Nanobody substitutions against a Streptomyces canus oxidase family protein

A proline at the start of a helix marks this site on a pyridoxamine 5'-phosphate oxidase family protein from Streptomyces canus. The helix mixes nonpolar and charged side chains, with a loop nearby. All structures and effects on binding here come from computation, not experiment.

Target: MSRATVQLPAATRAFLARPHTAAFTTLRPDGTPHVTPVRFTFDAATGLVRVTTRAGTRKARNVLAGGPAARTALCQADGFRWVTLEGRAAVTDDPVRLAEAVRRYTDRYRAQPPAPLDLVVIEIAVDRVLSLNLR

Starting nanobody: QVKLQESGGGLVQPGGSLRLSCASSVPLFGINVIGWYRQAPGKQRELVAGISNIGRTEYADSVKGRFTISRDDAKNTVFLQMNSLTTEDTAVYYCNALTMRGGKANIYWGQGTQVTVSS

Predicted starting complex, target first:
């Protein structure tokens, strides 16, 4: 199965297209969860979730500490409707990938993200989707 | 404020080449990233290639090995060399600039230039 074939029903895509925060879960080195609300973007064509943040944040450090096996989960909920996107994550400071994250954030939220000198993006390759009540 | 002017689009046969130019109203070293995006009818705008002010590049998988992004700082111009064109490359191509200064990101778009690869 190709990673590029994570396909979402139309109702799921419509729900995710609405600008909303989501609960983002990473694991600390000791295996305990860290959960905070984040803004994010999802590219259905590539299956990629992007979260911009600062390099020193707990969520960024957790993903870095987990290495290539770092699993994350991100849940957008609105009342009884929700979608959870799960996948392996990596952190990058590559300028071109940062610019793409900023562009997508701006398109979704109609505002620029904060752009501190230590801006990074957490990229999540989604490989599992859970949802309920989207119809 | 950054103004961007694309040029070099046109009609080309499959297998042919085109070179797009994006002229900037400001020196390129003041722009963190310049990218080429494209949008085909009925599709979402997608990143084709990007180049940073420190020389890092990124390419969409669909164009790797066929397209090359480059910059000429003296001319304040970024180029996209497009080789081995196919009909799937038909789109409006947009230049995009991102600046990051004082904790703020700003995004600027050009007007676009049409590339048509005839079947």
């Amino acid at each position: 199965m190709s990673r590029a074939t994570v396909q979402l029903p139309a109702a799921t895509r419509a729900f995710l297209a609405r600008p909303h925060t989501a609960a983002f879960t990473t694991l600390r080195p000791d295996g305990t969860p860290h959960v905070t609300p984040v803004r994010f973007t999802f590219d259905a064509a590539t299956g990629l979730v992007r979260v911009t943040t600062r390099a020193g944040t707990r969520k960024a450090r957790n993903v870095l500490a987990g290495g290539p096996a770092a699993r994350t989960a991100l849940c957008q909920a609105d009342g009884f409707r929700w979608v959870t996107l799960e996948g392996r994550a990596a952190v990058t400071d590559d300028p071109v990938r940062l610019a793409e994250a900023v562009r997508r954030y701006t398109d979704r939220y109609r505002a620029q993200p904060p752009a501190p000198l230590d801006l990074v993006v957490i990229e999540i390759a989604v490989d599992r989707v859970l949802s309920l009540n989207l119809r | 404020q950054v103004k961007l002017q694309e040029s070099g689009g046109g009609l080309v046969q499959p297998g042919g080449s085109l070179r797009l130019s994006c002229a900037s109203s400001v020196p390129l070293f003041g722009i963190n990233v310049i990218g080429w995006y494209r949008q085909a009818p009925g599709k979402q705008r997608e990143l084709v290639a990007g180049i940073s002010n420190i020389g890092r590049t990124e390419y969409a998988d669909s164009v790797k090995g066929r397209f090359t992004i480059s910059r000429d700082d003296a001319k304040n111009t970024v180029f996209l060399q497009m080789n081995s064109l196919t009909t799937e490359d038909t789109a409006v191509y947009y230049c995009n600039a991102l600046t990051m200064r004082g904790g703020k990101a700003n995004i600027y778009w050009g007007q676009g230039t049409q590339v048509t690869v005839s079947s």

Numbering is sequential along each chain and follows no antibody scheme. Initially, the binder's CDR1 and CDR2 loops meet target Pro95, its CDR3 reaches target Val102 and Ala115, and its framework lies against target Arg103. Each mutant is made from, and compared with, the baseline: the best design so far. Substitutions are always in the binder.

1. Problem: Is Gly50Arg predicted to make the binder stick better? Solution: No, predicted binding is far worse, and the baseline stays. Binder Gly50, in CDR2, only grazes target Val96, and with arginine no reliable pose emerges. A long, charged side chain probably finds no room here.

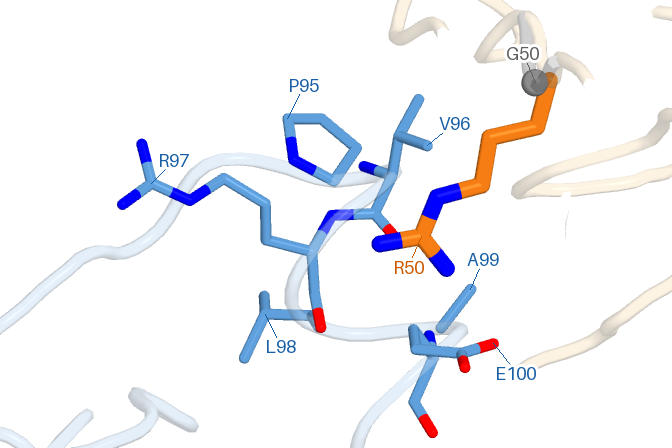
Gly50Arg is overlaid on the baseline pose near target Val96, with the old side chain gray, the new one orange and target residues blue. Dashes in these pictures mark polar contacts in a single prediction; some don't hold up in repeat predictions, and the text doesn't count them.

2. Problem: Rate the predicted effect of Met100Arg: helps, hurts or neutral? Solution: Roughly neutral, so it is not adopted. In CDR3, methionine rests against target Ala115 and Leu119, whereas arginine hydrogen-bonds to the backbone of target Ala115 and Pro116. The polar gain seems to offset the lost packing.

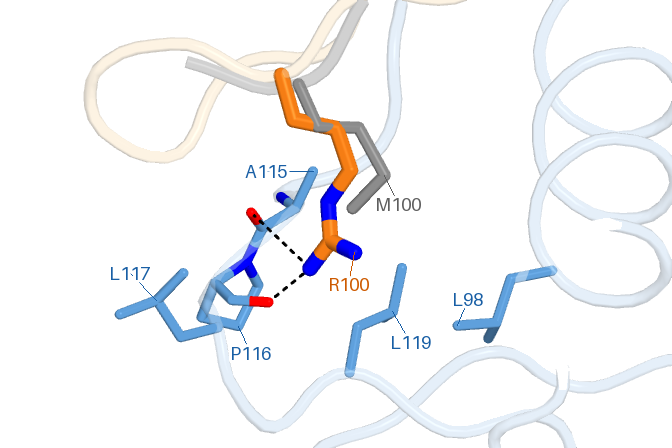
Met100Arg is shown with target Ala115, Pro116 and Leu119.

3. Problem: How should Arg56Ser/Leu98Phe rank against the baseline in predicted binding? Solution: Above it, and both substitutions carry forward. In CDR2, Ser56 exchanges arginine's packing on target Pro95 for a hydrogen bond to target Asp94. In CDR3, Phe98 covers target Ala99 and Val102 as leucine does, but with a broader nonpolar face. Binder Met100 loses target Leu119, and binder Gly103 loses its backbone hydrogen bond to target Ala115. Neither substitution can be credited alone.

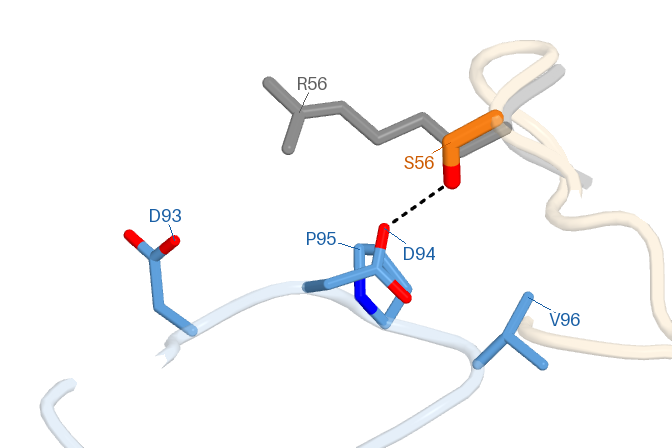
Arg56Ser is shown with target Asp94 and Pro95.

4. Problem: What is the expected net effect of Phe98Asn/Ala105Val? Solution: A large loss, so the baseline stands. Binder Phe98 covers target Ala99 and Val102, and the backbone of Ala105, also in CDR3, hydrogen-bonds to target Gln112. The mutant cannot be placed with confidence. A polar amide may suit that nonpolar patch poorly, but the valine could also contribute.

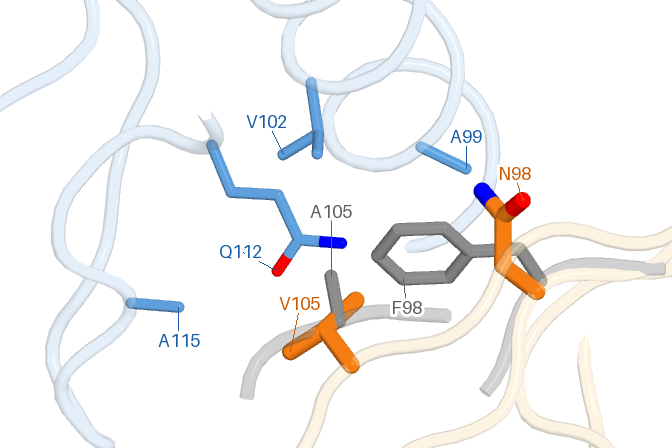
Phe98Asn/Ala105Val is overlaid on the baseline pose beside target Ala99, Val102 and Gln112.

5. Problem: Does Gly50Asn/Ile107Val improve modelled binding? Solution: No, it becomes much worse, and the pair is dropped. The binder docks differently. Position 50 moves from target Val96 to skim Asp93, Asp94 and Pro95, while CDR3 position 107 gives up packing on target Arg103 and merely brushes Pro95 and Ala99. Crowding at 50, a shorter side chain at 107, or both could be responsible.

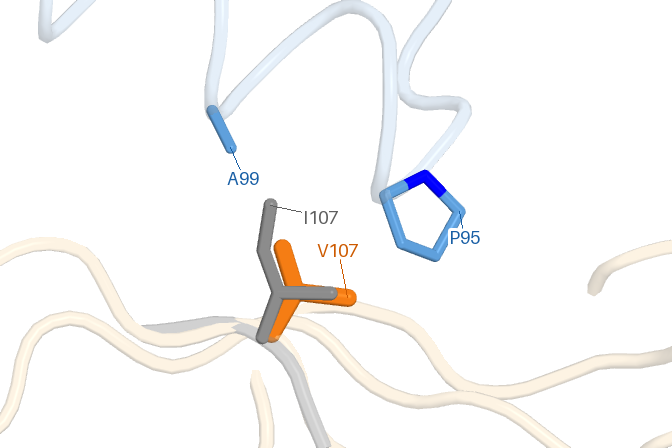
Ile107Val is shown near target Pro95 and Ala99, with the old binder laid onto the new pose.

6. Problem: Is Ser56Ile predicted to help, hurt or be neutral? Solution: It hurts greatly and is discarded. Isoleucine cannot keep serine's hydrogen bond to target Asp94 and leans on target Pro95 instead. The pose shifts, and binder Ile54 loses its own contact with that proline. The branched side chain may be displacing its neighbor.

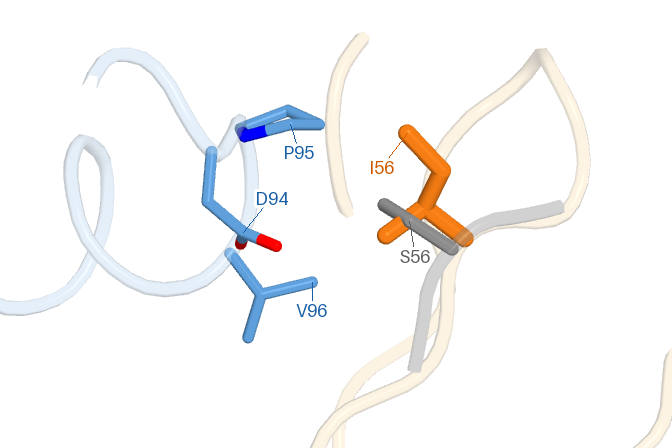
Ser56Ile is shown with target Asp94, Pro95 and Val96.

7. Problem: Where is Ile51Gly/Ser56Trp expected to rank against the baseline? Solution: Far below it, so neither is kept. Binder Ile51, in CDR2, has only marginal contact with target Val96, and Ser56 bonds to target Asp94. The mutant has no dependable pose. Glycine may loosen the loop, or tryptophan may crowd the start of the helix.

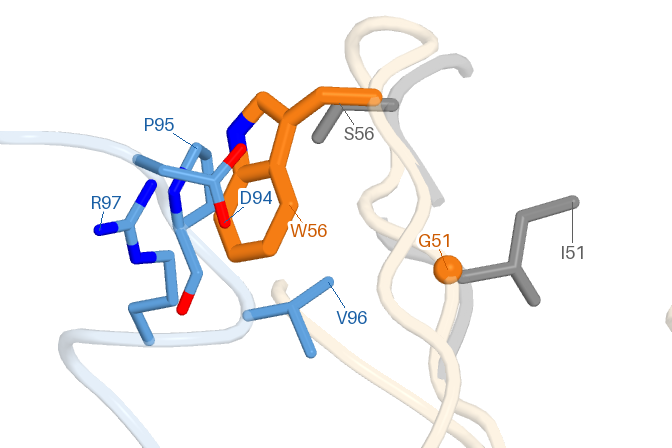
Ile51Gly/Ser56Trp is overlaid on the baseline pose near target Asp94 and Val96.

8. Problem: What net change in predicted binding follows from Glu58Asn? Solution: A large loss, and glutamate stays. This CDR2 residue packs against target Val96 and Arg97 and forms a salt bridge with the latter, despite lying near negatively charged target Asp94. Asparagine keeps the packing but not the bridge, and the contacts of binder Ile54 with target Pro95 and binder Ser56 with target Asp94 also vanish. The attraction apparently outweighs the repulsion.

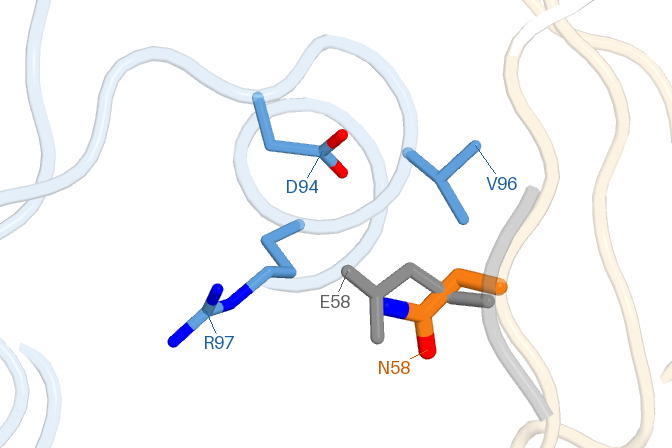
Glu58Asn is shown with target Asp94, Val96 and Arg97.

9. Problem: Is Gly50Thr expected to tighten binding? Solution: No, the prediction is far worse, and glycine remains. Its faint contact with target Val96 gives way to a complex with no trustworthy pose. Together with the arginine and asparagine mutants, this suggests that even a modest side chain is too much here.

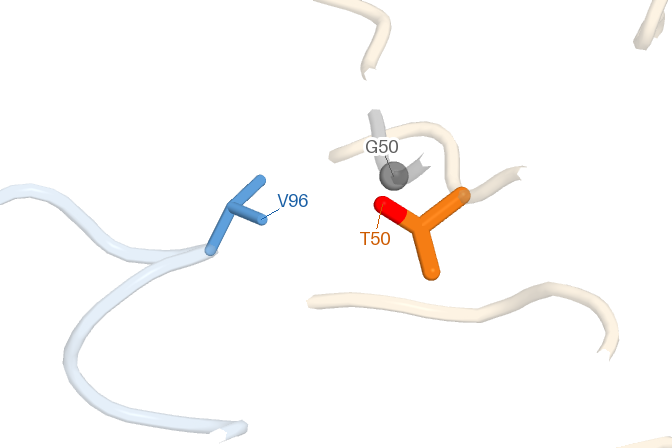
Gly50Thr is shown beside target Val96.

10. Problem: On the present baseline, how does Met100Arg rate in predicted binding? Solution: It helps and is adopted. Methionine now touches only target Ala115; arginine keeps that contact and hydrogen-bonds to the backbone of target Pro116. Binder Leu47 gains packing on target Glu100 and binder Gly103 regains its backbone bond to target Ala115, though binder Ser56 lets go of target Asp94. Unlike in mutant 2, there is no Leu119 contact to sacrifice, which may explain the difference.

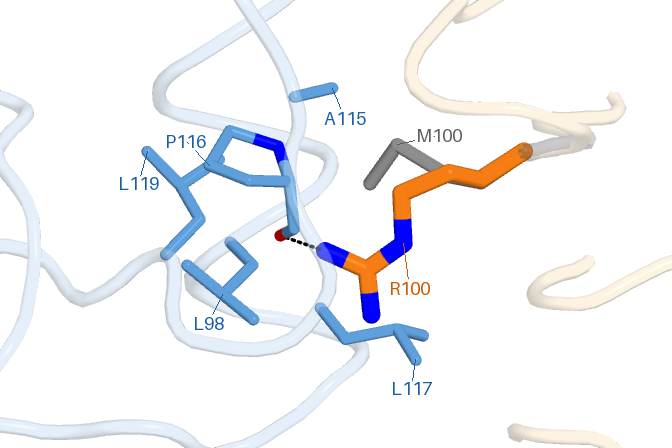
Met100Arg is shown with target Ala115, Pro116 and Leu117.

11. Problem: How should Ala105Phe rank against the baseline in modelled binding? Solution: Above it, making this the new baseline. The backbone hydrogen bond to target Gln112 persists, and the ring adds packing on target Val102, Gln112, Ala115 and Leu119, probably filling space between helix and loop. Binder Ser56 recovers its bond to target Asp94, and binder Arg100 bonds to the backbone of target Ala115. Binder Gly103 loses its bond there, and binder Ile107 loses target Val102.

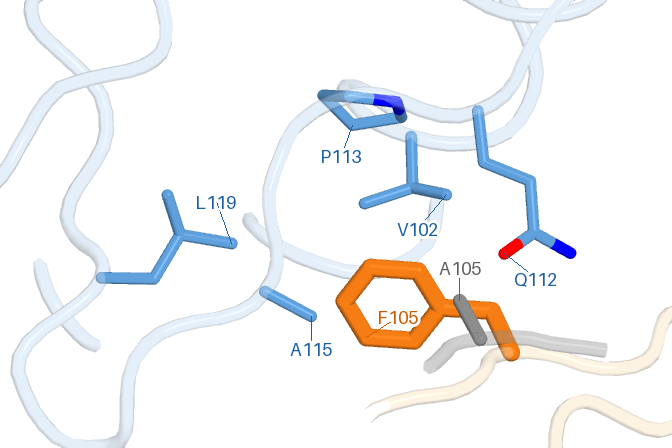
Ala105Phe is shown with target Val102, Gln112, Ala115 and Leu119.

12. Problem: What is the predicted net effect of Phe105Lys? Solution: A large loss, so phenylalanine stays. Without the ring against target Val102, Gln112, Ala115 and Leu119, no convincing pose is found. Since alanine is tolerated here, lost packing is probably only part of the cost; placing a charge on this largely nonpolar surface may be the rest.

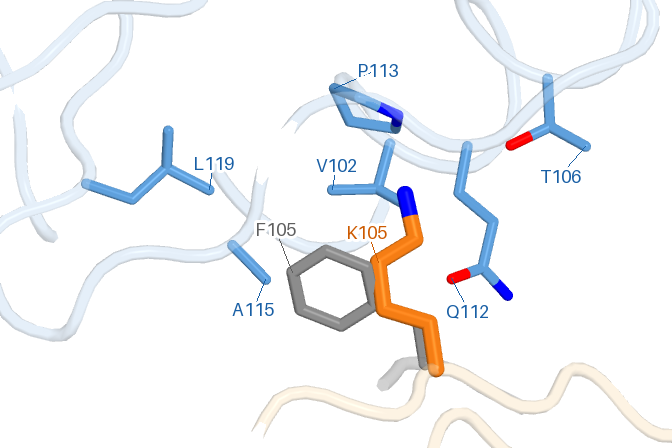
Phe105Lys is overlaid on the baseline pose near target Val102, Ala115 and Leu119.

13. Problem: Does Ile34Thr make the binder stick better in the model? Solution: No, binding stays roughly where it was, and the baseline is unchanged. Neither side chain at this CDR1 position contacts the target consistently. Binder Phe105 picks up target Leu98, with no evident benefit.

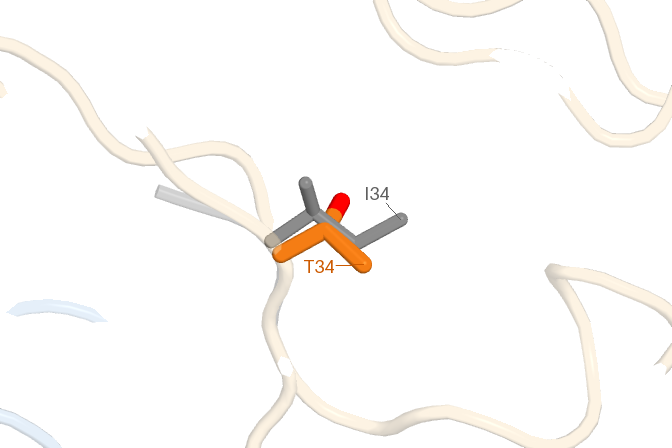
Ile34Thr is shown with no target residue close enough to draw.

14. Problem: Rate the expected effect of Ile51His/Ser52Asp: helps, hurts or neutral? Solution: It hurts badly and is not kept. In CDR2, position 51 still grazes target Val96 and position 52 still meets target Pro95. However, binder Ile54 loses that proline, and binder Glu58 loses its salt bridge to target Arg97. Either substitution might unsettle the loop; the unchanged local contacts do not say which.

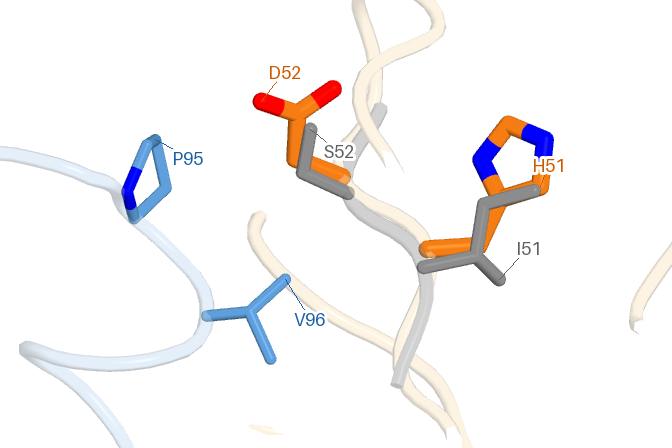
Ile51His/Ser52Asp is shown with target Pro95 and Val96.

15. Problem: Where does Phe98Pro fall relative to the baseline in predicted binding? Solution: Far below, so it is set aside. Binder Phe98 lies across target Leu98, Ala99 and Val102, whereas the proline mutant yields no credible pose. Proline offers less surface and constrains the backbone, and either could disrupt CDR3.

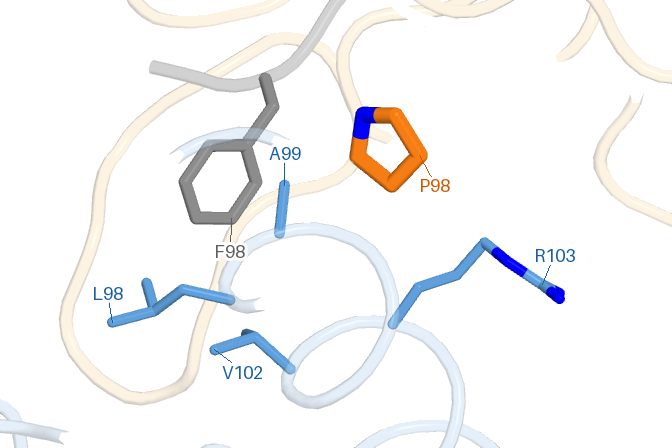
Phe98Pro is overlaid on the baseline pose beside target Leu98, Ala99 and Val102.

The best design overall is mutant 11, carrying Arg56Ser/Leu98Phe/Met100Arg/Ala105Phe. It has a confidently modelled interface and is predicted to bind far better than the starting nanobody.

Final nanobody: QVKLQESGGGLVQPGGSLRLSCASSVPLFGINVIGWYRQAPGKQRELVAGISNIGSTEYADSVKGRFTISRDDAKNTVFLQMNSLTTEDTAVYYCNAFTRRGGKFNIYWGQGTQVTVSS

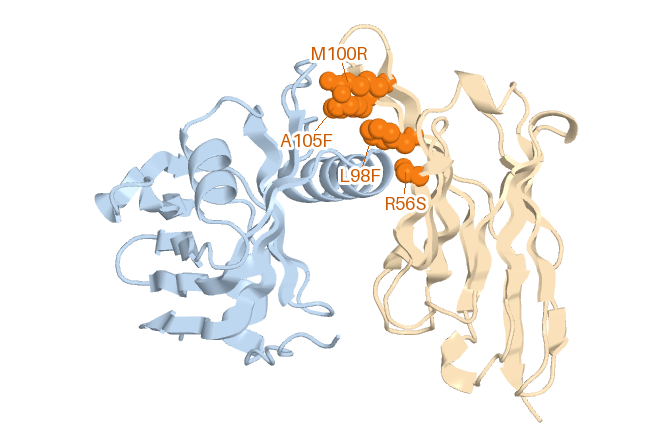
The final complex shows the target in pale blue, the binder in pale orange and side chains that differ from the start as orange spheres.

Against this target, the predictions favor large nonpolar side chains at binder positions 98 and 105, covering the surface around target Val102, and arginine at binder 100, reaching the backbone of the target loop once those neighbors have changed; the arginine's benefit first appears with Ser56 and Phe98 in place. In CDR2 they favor glycine at 50, serine at 56 beside target Asp94, and glutamate at 58 paired with target Arg97. Binder Val33, Ser52 and Ile54 surround target Pro95, while binder Tyr37, Ile107 and Trp109 meet target Arg103, though these contacts are not tested singly. The predictions argue against adding a side chain at binder 50, placing bulky hydrophobic residues at 56, removing the charge at 58, or putting proline at 98 or lysine at 105.